# Mutating an antibody Fv against a bacterial superoxide dismutase

The starting design is an antibody Fv of 238 residues, made of a VH and a VL chain. Its target is a protein listed as a superoxide dismutase from Pseudomonadota, possibly a single domain of it. Modelling finds no reliable way for this Fv to sit on the target. All structures and binding effects described here are computed, not measured.

Target sequence: MRILCLDIPAPGASLEKYAPHLNAEALHAWGLYKSGFIRDIYFRQDRPGVAIFLECDSVDEAMSVMAEFPLAKAGLLSFECIPLGSFINWENLFAAEFKNKE

Starting design: VH: QVQLLESGGKLVKPGGSLRLSCAASGFKFRVTPMIWIRQAPGKGLEWISYISAIGVLQIYADSLMGRFTISRDNAKNSLYLQMNSLRTEDTAVYYCARYLLIRQEGNPNALAIDHWGQGTLVTVSS VL: DIVMTQSPLSLPVTPGEPASISCRSSQSLVGFDGDDMLEWYLQKPGQSPQLLIYLASNRASGVPDRFSGSGSGTDFTLKISRVEAEDAGVYYCMQDDLNRFTFGGGTKVEIK

Folding the sequences together gives this model.
Amino acid sequence: MRILCLDIPAPGASLEKYAPHLNAEALHAWGLYKSGFIRDIYFRQDRPGVAIFLECDSVDEAMSVMAEFPLAKAGLLSFECIPLGSFINWENLFAAEFKNKE
Amino acid sequence: QVQLLESGGKLVKPGGSLRLSCAASGFKFRVTPMIWIRQAPGKGLEWISYISAIGVLQIYADSLMGRFTISRDNAKNSLYLQMNSLRTEDTAVYYCARYLLIRQEGNPNALAIDHWGQGTLVTVSS
Amino acid sequence: DIVMTQSPLSLPVTPGEPASISCRSSQSLVGFDGDDMLEWYLQKPGQSPQLLIYLASNRASGVPDRFSGSGSGTDFTLKISRVEAEDAGVYYCMQDDLNRFTFGGGTKVEIK
Repeated sequence: MRILCLDIPAPGASLEKYAPHLNAEALHAWGLYKSGFIRDIYFRQDRPGVAIFLECDSVDEAMSVMAEFPLAKAGLLSFECIPLGSFINWENLFAAEFKNKE
Repeated sequence: QVQLLESGGKLVKPGGSLRLSCAASGFKFRVTPMIWIRQAPGKGLEWISYISAIGVLQIYADSLMGRFTISRDNAKNSLYLQMNSLRTEDTAVYYCARYLLIRQEGNPNALAIDHWGQGTLVTVSS
Repeated sequence: DIVMTQSPLSLPVTPGEPASISCRSSQSLVGFDGDDMLEWYLQKPGQSPQLLIYLASNRASGVPDRFSGSGSGTDFTLKISRVEAEDAGVYYCMQDDLNRFTFGGGTKVEIK
């Protein structure tokens, strides 16, 4: 299952408060990336933050691995984990009704 | 049903080595951080080591002076503790424990040590 | 390391009466989000420890509501409103500092 995780900074959190944890944060993310839990990770360009795409069995598993991040453990942020599925509307391109309306 | 079963505890001479195992079942071991804790006879609880779910981070109590190594095999649902240069002070019941993300409605989410094995006795004596 | 100090060491209690156990830490246990990183455990005779309280005041699933945790910063209290015979055992507080853990010395609750 693909799961999108977005950071939610705690009120008052800042880059200064993050700084002591960033090396350990990157190490954890690297481990998740090498193991295949993280499929992609991006910095957001609309605000400071990350978008992390996980491949795992459930939202509960995603929450478990994300809770290990040093920034989450320190209470500086949490994660929202959103389960994603296939875009099933692609199937409409193969329906007999659609083909007849070309 | 969650089960944690330690094994490998026995009588060992000072300076010896011993490997403890913990077999896990009833939960998704590969996404769960794990912990070793010991209890000397008639004494309190002492944390030994922590390992992350994927095994890339291991943390040890400073009192161990690098003598112990935690490891895990997620394919076998197994946690290990390699103990070297054993001393009489290492005599204890050794527990494995899971460090679970608790998610209860109305409460903050938190990692906590929610389940413990029954322990395995290590005796270090001449 | 953070030092955890419990008192009393031993607490004889008559069934039906309240009990109170103190835990003090050498440093503040407050995380950035305001949660206190303190847990309480009970080890009944001949058994492994079991989780009672997490984040100082939240009861774990299945823990009776006669158990309550309170306190913040460096001073914490576990209260049992009406002690039952099954509550006998050794109670431990524990702090969690980014996956480094320290237990208190324990408080033995005895049923008289």

Residues are numbered sequentially along each chain, not by an antibody numbering scheme. Binder residues carry the prefix VH or VL, and unprefixed residues belong to the target. Each round begins from the running best and is compared with it.

## Round 1: VH L101V

VH L101V shortens a CDR-H3 leucine, whose partners are unknown in the unplaced starting design. The mutation is expected to reduce affinity and is dropped. The variant has no dependable pose either, so contacts cannot explain the loss.

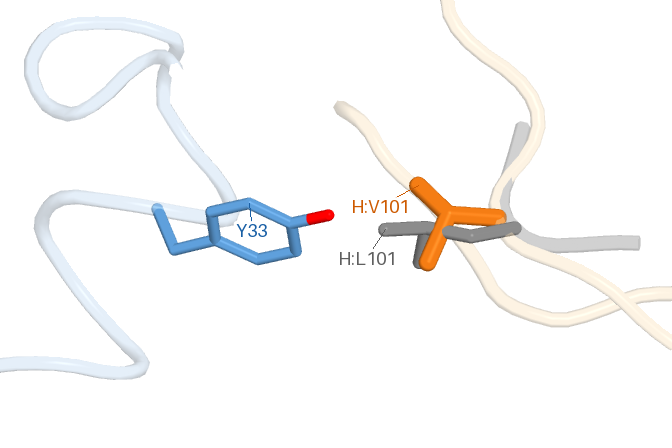
VH L101V near target Y33, with the old binder laid onto the new pose; in all close-ups the old side chain is gray, the new one orange and target residues blue. Here and below, any dashes link polar atoms that lie close in one sampled model; the discussion ignores those that don't recur across predictions.

## Round 2: VL D96Y

VL D96Y exchanges a CDR-L3 aspartate with no established contacts for a large, neutral aromatic residue. Predicted binding is reduced, and the aspartate stays. With the placement still uncertain, lost charge and added bulk are both possible causes.

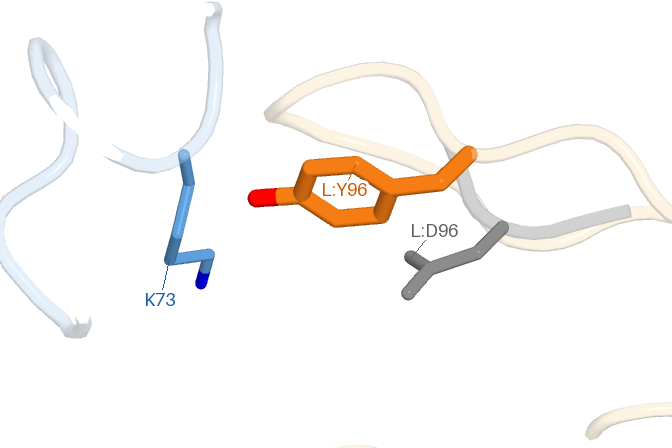
VL D96Y with target K73.

## Round 3: VL G31D/F32V

VL G31D/F32V adds a charge to CDR-L1 and removes the ring next to it. Neither original residue has known partners. The pair is predicted to destabilize the complex and is discarded. No clear binding mode emerges, and the two effects cannot be separated.

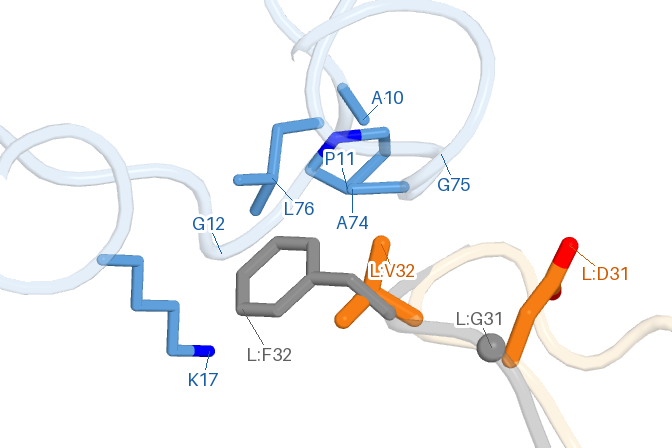
VL G31D/F32V with target residues including K17, A74 and L76.

## Round 4: VL D33Y

VL D33Y puts tyrosine in place of a CDR-L1 aspartate whose contacts are undefined. This is predicted to be damaging, so the running best is unchanged. The pose remains too uncertain to suggest why.

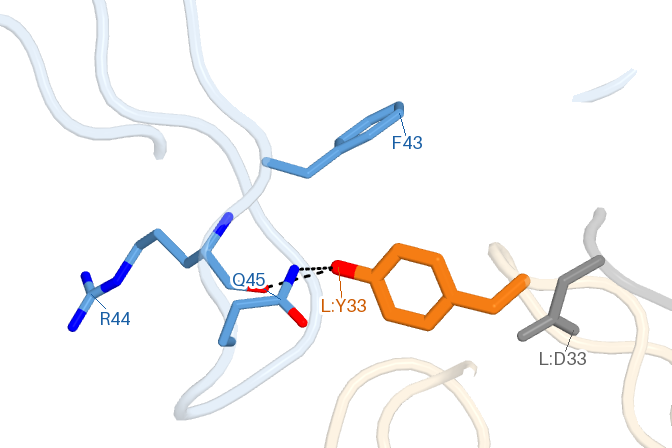
VL D33Y with target F43, R44 and Q45, the old binder laid onto the new pose.

## Round 5: VH I54L/VL N58K

VH I54L shifts a side-chain branch in CDR-H2, while VL N58K adds positive charge to CDR-L2. Neither site has an assignable contact. Together they are expected to reduce affinity, and neither is kept. The Fv is still unplaced, and the loss could come from either mutation.

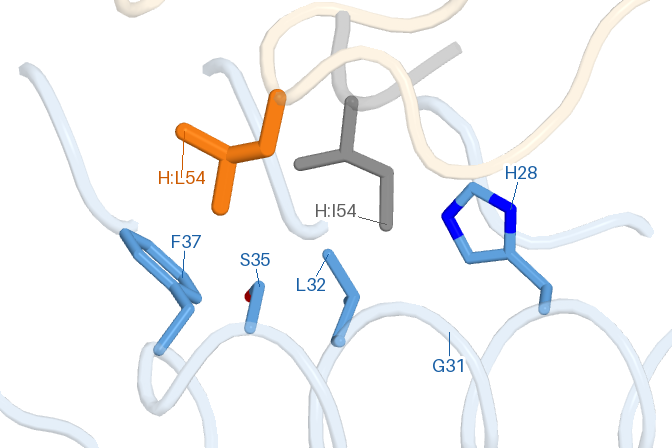
VH I54L with target H28, G31, L32, S35 and F37.

## Round 6: VH R103K

VH R103K keeps a positive charge in CDR-H3 but removes the guanidinium group of an arginine with no known partner. Predicted binding is reduced, and arginine is retained. Lysine offers fewer ways to hydrogen-bond, but without a trustworthy pose that explanation is speculative.

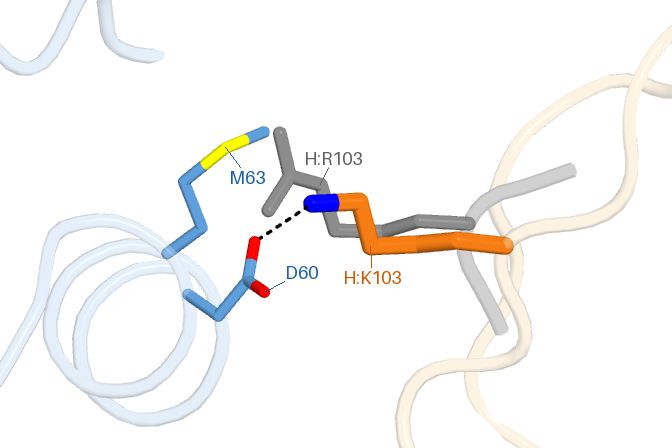
VH R103K with target D60 and M63.

## Round 7: VH A53F

VH A53F introduces a phenyl ring at a small CDR-H2 residue, again without defined contacts. The mutation is predicted to destabilize the complex and is set aside. Crowding is conceivable, though the unresolved pose cannot confirm it.

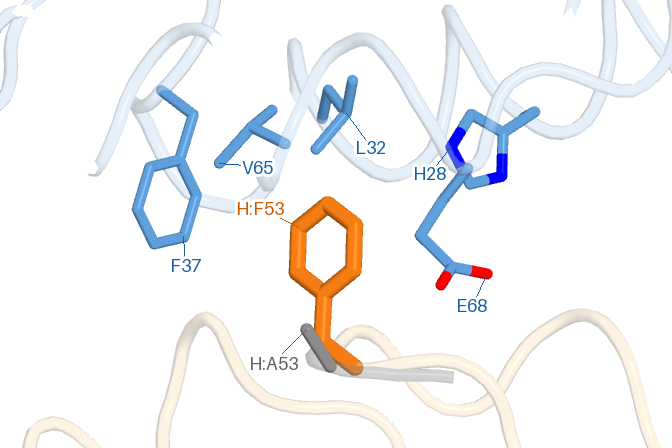
VH A53F with target residues including F37, V65 and E68.

## Round 8: VH I54H

VH I54H replaces the CDR-H2 isoleucine, whose partners are undetermined, with a polar ring. Predicted binding is greatly improved, and this design becomes the running best.

The Fv now adopts a well-defined pose. VH H54 hydrogen-bonds to target H28 and lies against H28, G31 and L32. A ring that combines packing with a directional bond may help settle the Fv on this helical patch, although that does not make histidine indispensable in other backgrounds.

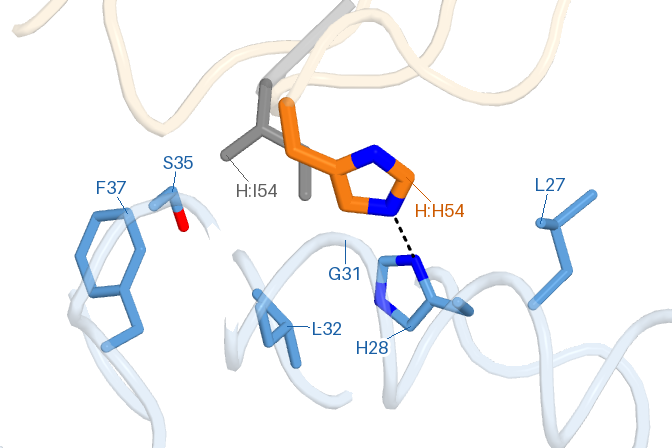
VH I54H with target residues including H28, G31 and L32.

## Round 9: VH A53S

VH A53S adds a hydroxyl to the neighbouring alanine, whose backbone hydrogen-bonds to target E68. It is expected to enhance affinity and is carried forward.

Serine keeps the backbone bond and adds its own to E68. Meanwhile VH H54 gains contact with F37 and V65, VH R30 and VH V31 leave F37, and VH Y50 loses its bond to E68. A small donor probably suits this carboxylate, serving it without the bulk of the phenylalanine tried earlier.

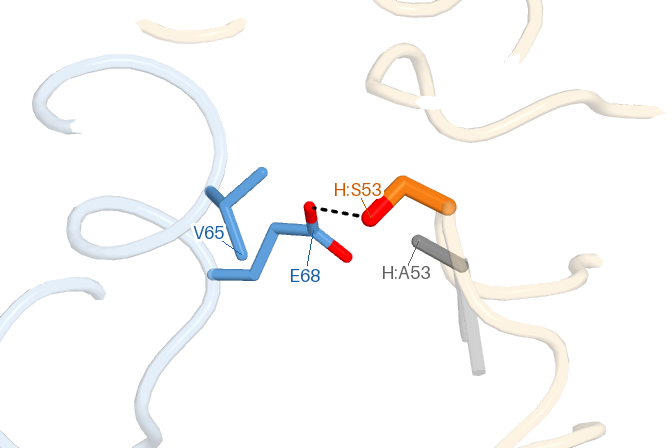
VH A53S with target V65 and E68.

## Round 10: VH L111N

VH L111N makes a polar residue of a CDR-H3 leucine that rests on target A67. Predicted binding is essentially unchanged, and leucine stays.

Asparagine only grazes A67, but hydrogen bonds appear from the VH V31 backbone to S64 and from VL N99 to K73. These may offset the lost packing, or that packing may contribute little.

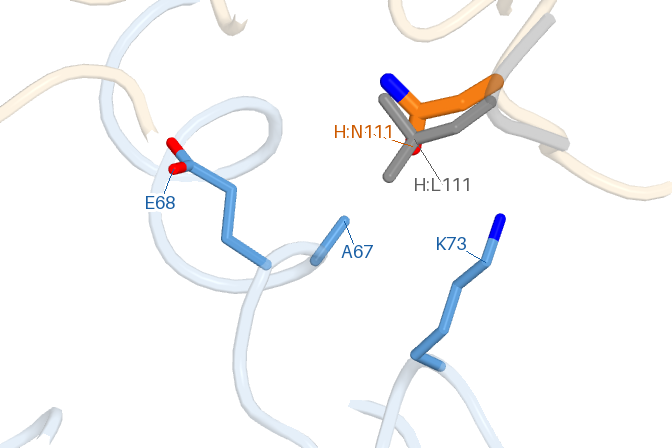
VH L111N with target A67, E68 and K73.

## Round 11: VH V56I/VL G31L

VH V56I enlarges a CDR-H2 valine that touches target H28 and G31. VL G31L gives a side chain to a CDR-L1 glycine with no lasting target contact. The combination is predicted to stabilize the complex, and both mutations join the running best.

VH I56 meets L27 and G31, VL L31 reaches A74, and VL N99 bonds to K73. Extra nonpolar contact at separate parts of the site plausibly helps, but neither mutation can be credited alone.

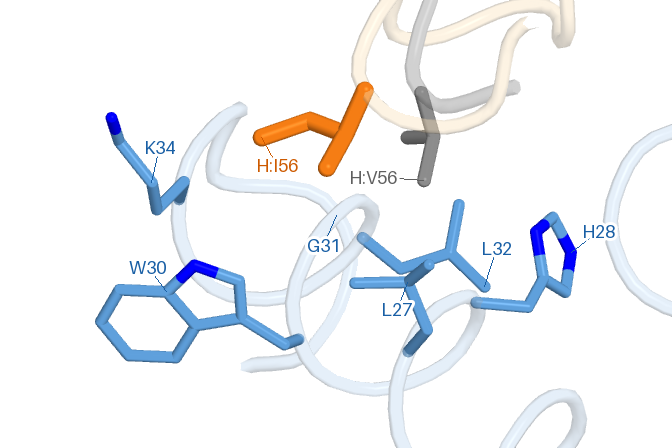
VH V56I with target residues including L27, H28 and G31.

## Round 12: VH V31A/VL D33N

VH V31A trims a CDR-H1 valine that contacts target F37, E61, S64 and V65. VL D33N neutralizes the aspartate lying against G75. The pair is predicted to be advantageous and is adopted.

VH A31 keeps only the E61 contact, and VH K28 gives up its salt bridge to E61 while moving against D57. VL N33 stays on G75 and gains a backbone-to-backbone hydrogen bond with it. A closer fit to this target loop could explain the gain, as could relief of crowding at CDR-H1; the round does not distinguish them.

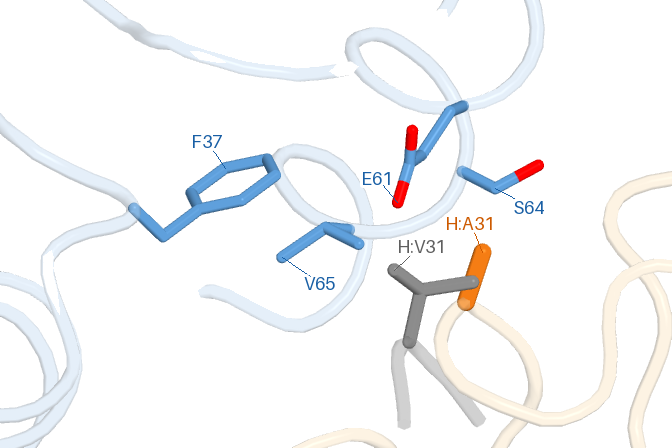
VH V31A with target F37, E61, S64 and V65.

## Round 13: VL F32P

VL F32P removes a CDR-L1 ring that spreads over target A10, G12, A13, K17 and L76, at a residue whose backbone bonds to that of A74. The change is predicted to be tolerated, with no real gain, and is not kept.

Proline retains only the L76 contact and loses the backbone bond. The contacts do not explain why this costs so little, but the phenylalanine may matter less than its reach suggests.

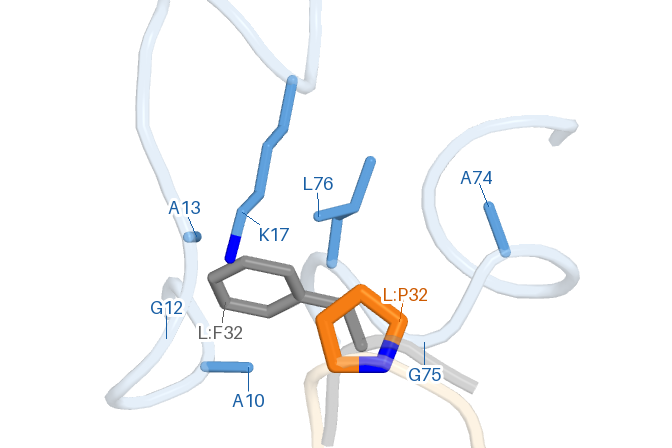
VL F32P with target residues including A10, K17, A74 and L76.

## Round 14: VH R103G/VL D96N

VH R103G removes an arginine that forms a salt bridge with target D60 and leans on M63. VL D96N neutralizes the aspartate paired with K73. The double mutation is expected to reduce affinity and is rejected.

Glycine makes no steady contact, and asparagine scarcely reaches K73. That lysine also loses its hydrogen bonds to VH Y99 and VL N99, and VH L111 leaves A67. New contacts from VH P108 to A67 and A72, and from VH K28 to E61, apparently fail to compensate. Lost charge pairing is the likely cause, though the share of each mutation is unknown.

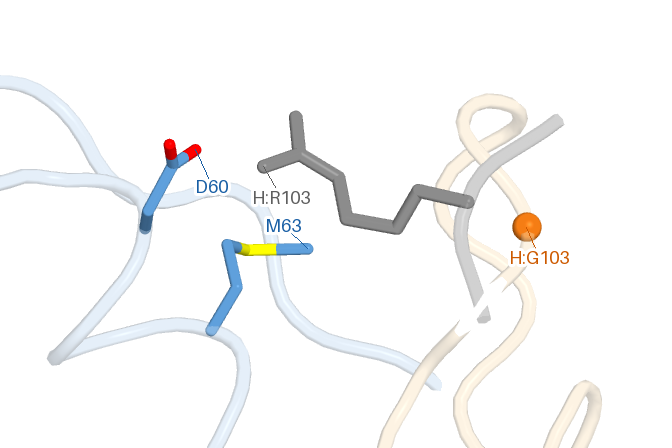
VH R103G with target D60 and M63.

## Round 15: VH P33Y

VH P33Y places tyrosine at a CDR-H1 proline that sits against target E68. This is predicted to be severely damaging, and proline is retained.

Tyrosine still touches E68 and hydrogen-bonds to the backbone of S64, A67 and E68, while VH K28 and VH R30 gain contact with E61. However, VH Y99 loses its bond to K73 and VH L111 comes away from A67. The large ring may wedge CDR-H3 off the target, or the loop may need proline's rigidity. New hydrogen bonds alone are a poor guide to the outcome.

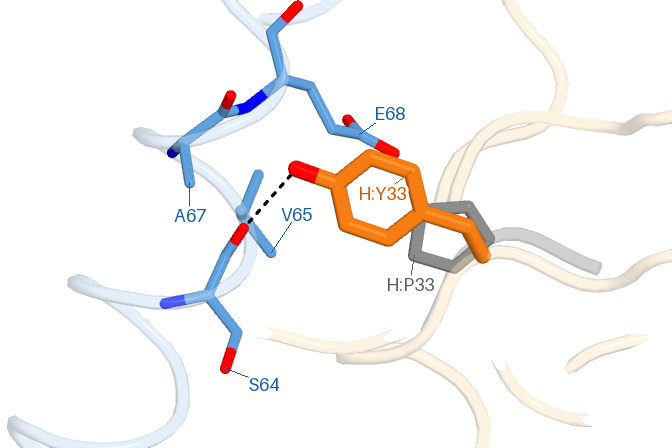
VH P33Y with target S64, V65, A67 and E68.

## Round 16: VH L111F/VL F32A

VH L111F enlarges the leucine that now touches target A67 and K73. VL F32A strips the ring from the residue covering A10, G12, A13, K17 and L76 and bonded to the A74 backbone. Predicted binding is about the same, so the running best stands.

VH F111 contacts A67 and E68, whereas VL A32 merely brushes its surroundings. The VH A31 backbone bonds to S64 and VH Y99 settles against K73, but the bonds from VL N33 to G75 and VL N99 to K73 disappear. The effects may cancel, although rounds 10 and 13 suggest that both positions are simply permissive.

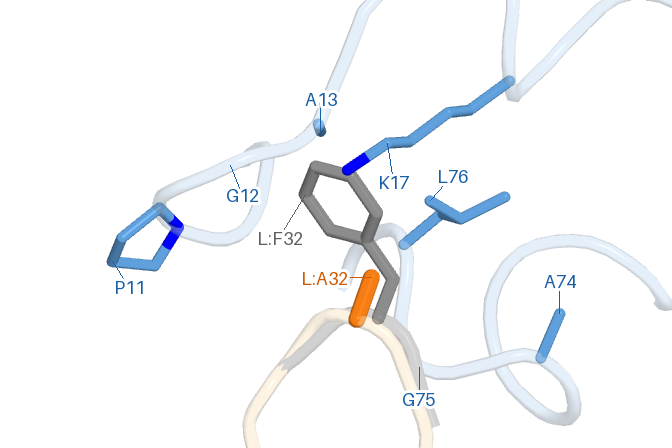
VL F32A with target residues including P11, K17, A74 and L76.

## Round 17: VH H54I/VL F32W

VH H54I restores isoleucine where histidine now contacts only target L32. VL F32W enlarges the ring that spans the A10 to A13 loop, K17 and L76. The pair is predicted to be neutral and is not carried forward.

VH I54 lies against G31, L32, S35 and F37, and VH I56 gains W30. VL W32 touches K17, A74 and L76 and preserves the backbone bond to A74. Unless tryptophan masks a loss, the histidine that first established the pose seems replaceable once other mutations support the interface.

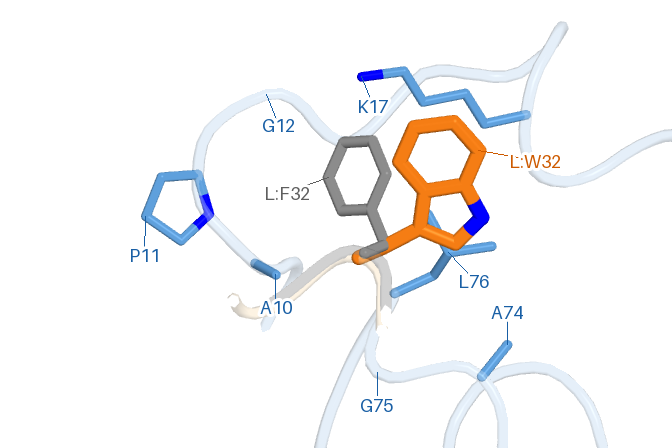
VL F32W with target residues including K17, A74 and L76.

## The final design

The best design overall comes from round 12 and carries VH V31A/A53S/I54H/V56I and VL G31L/D33N. Its modelled interface is well defined, and its predicted binding is greatly improved over the start.

Final design: VH: QVQLLESGGKLVKPGGSLRLSCAASGFKFRATPMIWIRQAPGKGLEWISYISSHGILQIYADSLMGRFTISRDNAKNSLYLQMNSLRTEDTAVYYCARYLLIRQEGNPNALAIDHWGQGTLVTVSS VL: DIVMTQSPLSLPVTPGEPASISCRSSQSLVLFNGDDMLEWYLQKPGQSPQLLIYLASNRASGVPDRFSGSGSGTDFTLKISRVEAEDAGVYYCMQDDLNRFTFGGGTKVEIK

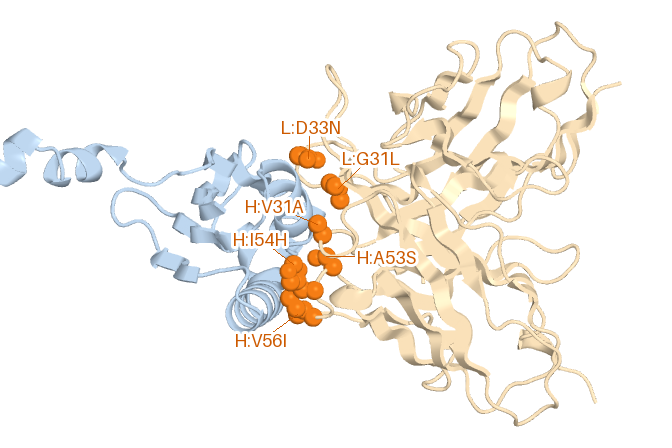
The whole final complex, with the target pale blue, the binder pale orange and side chains that differ from the start as orange spheres.

## What this target wants from a binder

The predictions favor complementary charge around the target's D57 to K73 stretch. VH K28 pairs with D57, VH R30 with D57 and E61, and VH R103 with D60. K73 is held by the carboxylate of VL D96, hydrogen bonds from VH Y99 and VL N99, and packing from VL L98. VH L101 supplies nonpolar cover for M63, S64 and A67.

Near E68, the models favor compact residues: a small hydrogen-bond donor at VH 53 and proline at VH 33. Histidine at VH 54 gives a large predicted gain in the starting design, although isoleucine appears acceptable later. Isoleucine at VH 56 against G31, leucine at VL 31 against A74, alanine at VH 31 against E61 and asparagine at VL 33 against G75 are supported only as the pairs in which they were introduced. VL 32 and VH 111 appear to accept varied side chains in the established pose.

The predictions argue most strongly against tyrosine at VH 33, and also against removing the charges at VH 103 and VL 96 together. With less structural evidence, they disfavor aromatic rings at VH 53, VL 33 and VL 96, valine at VH 101 and lysine at VH 103.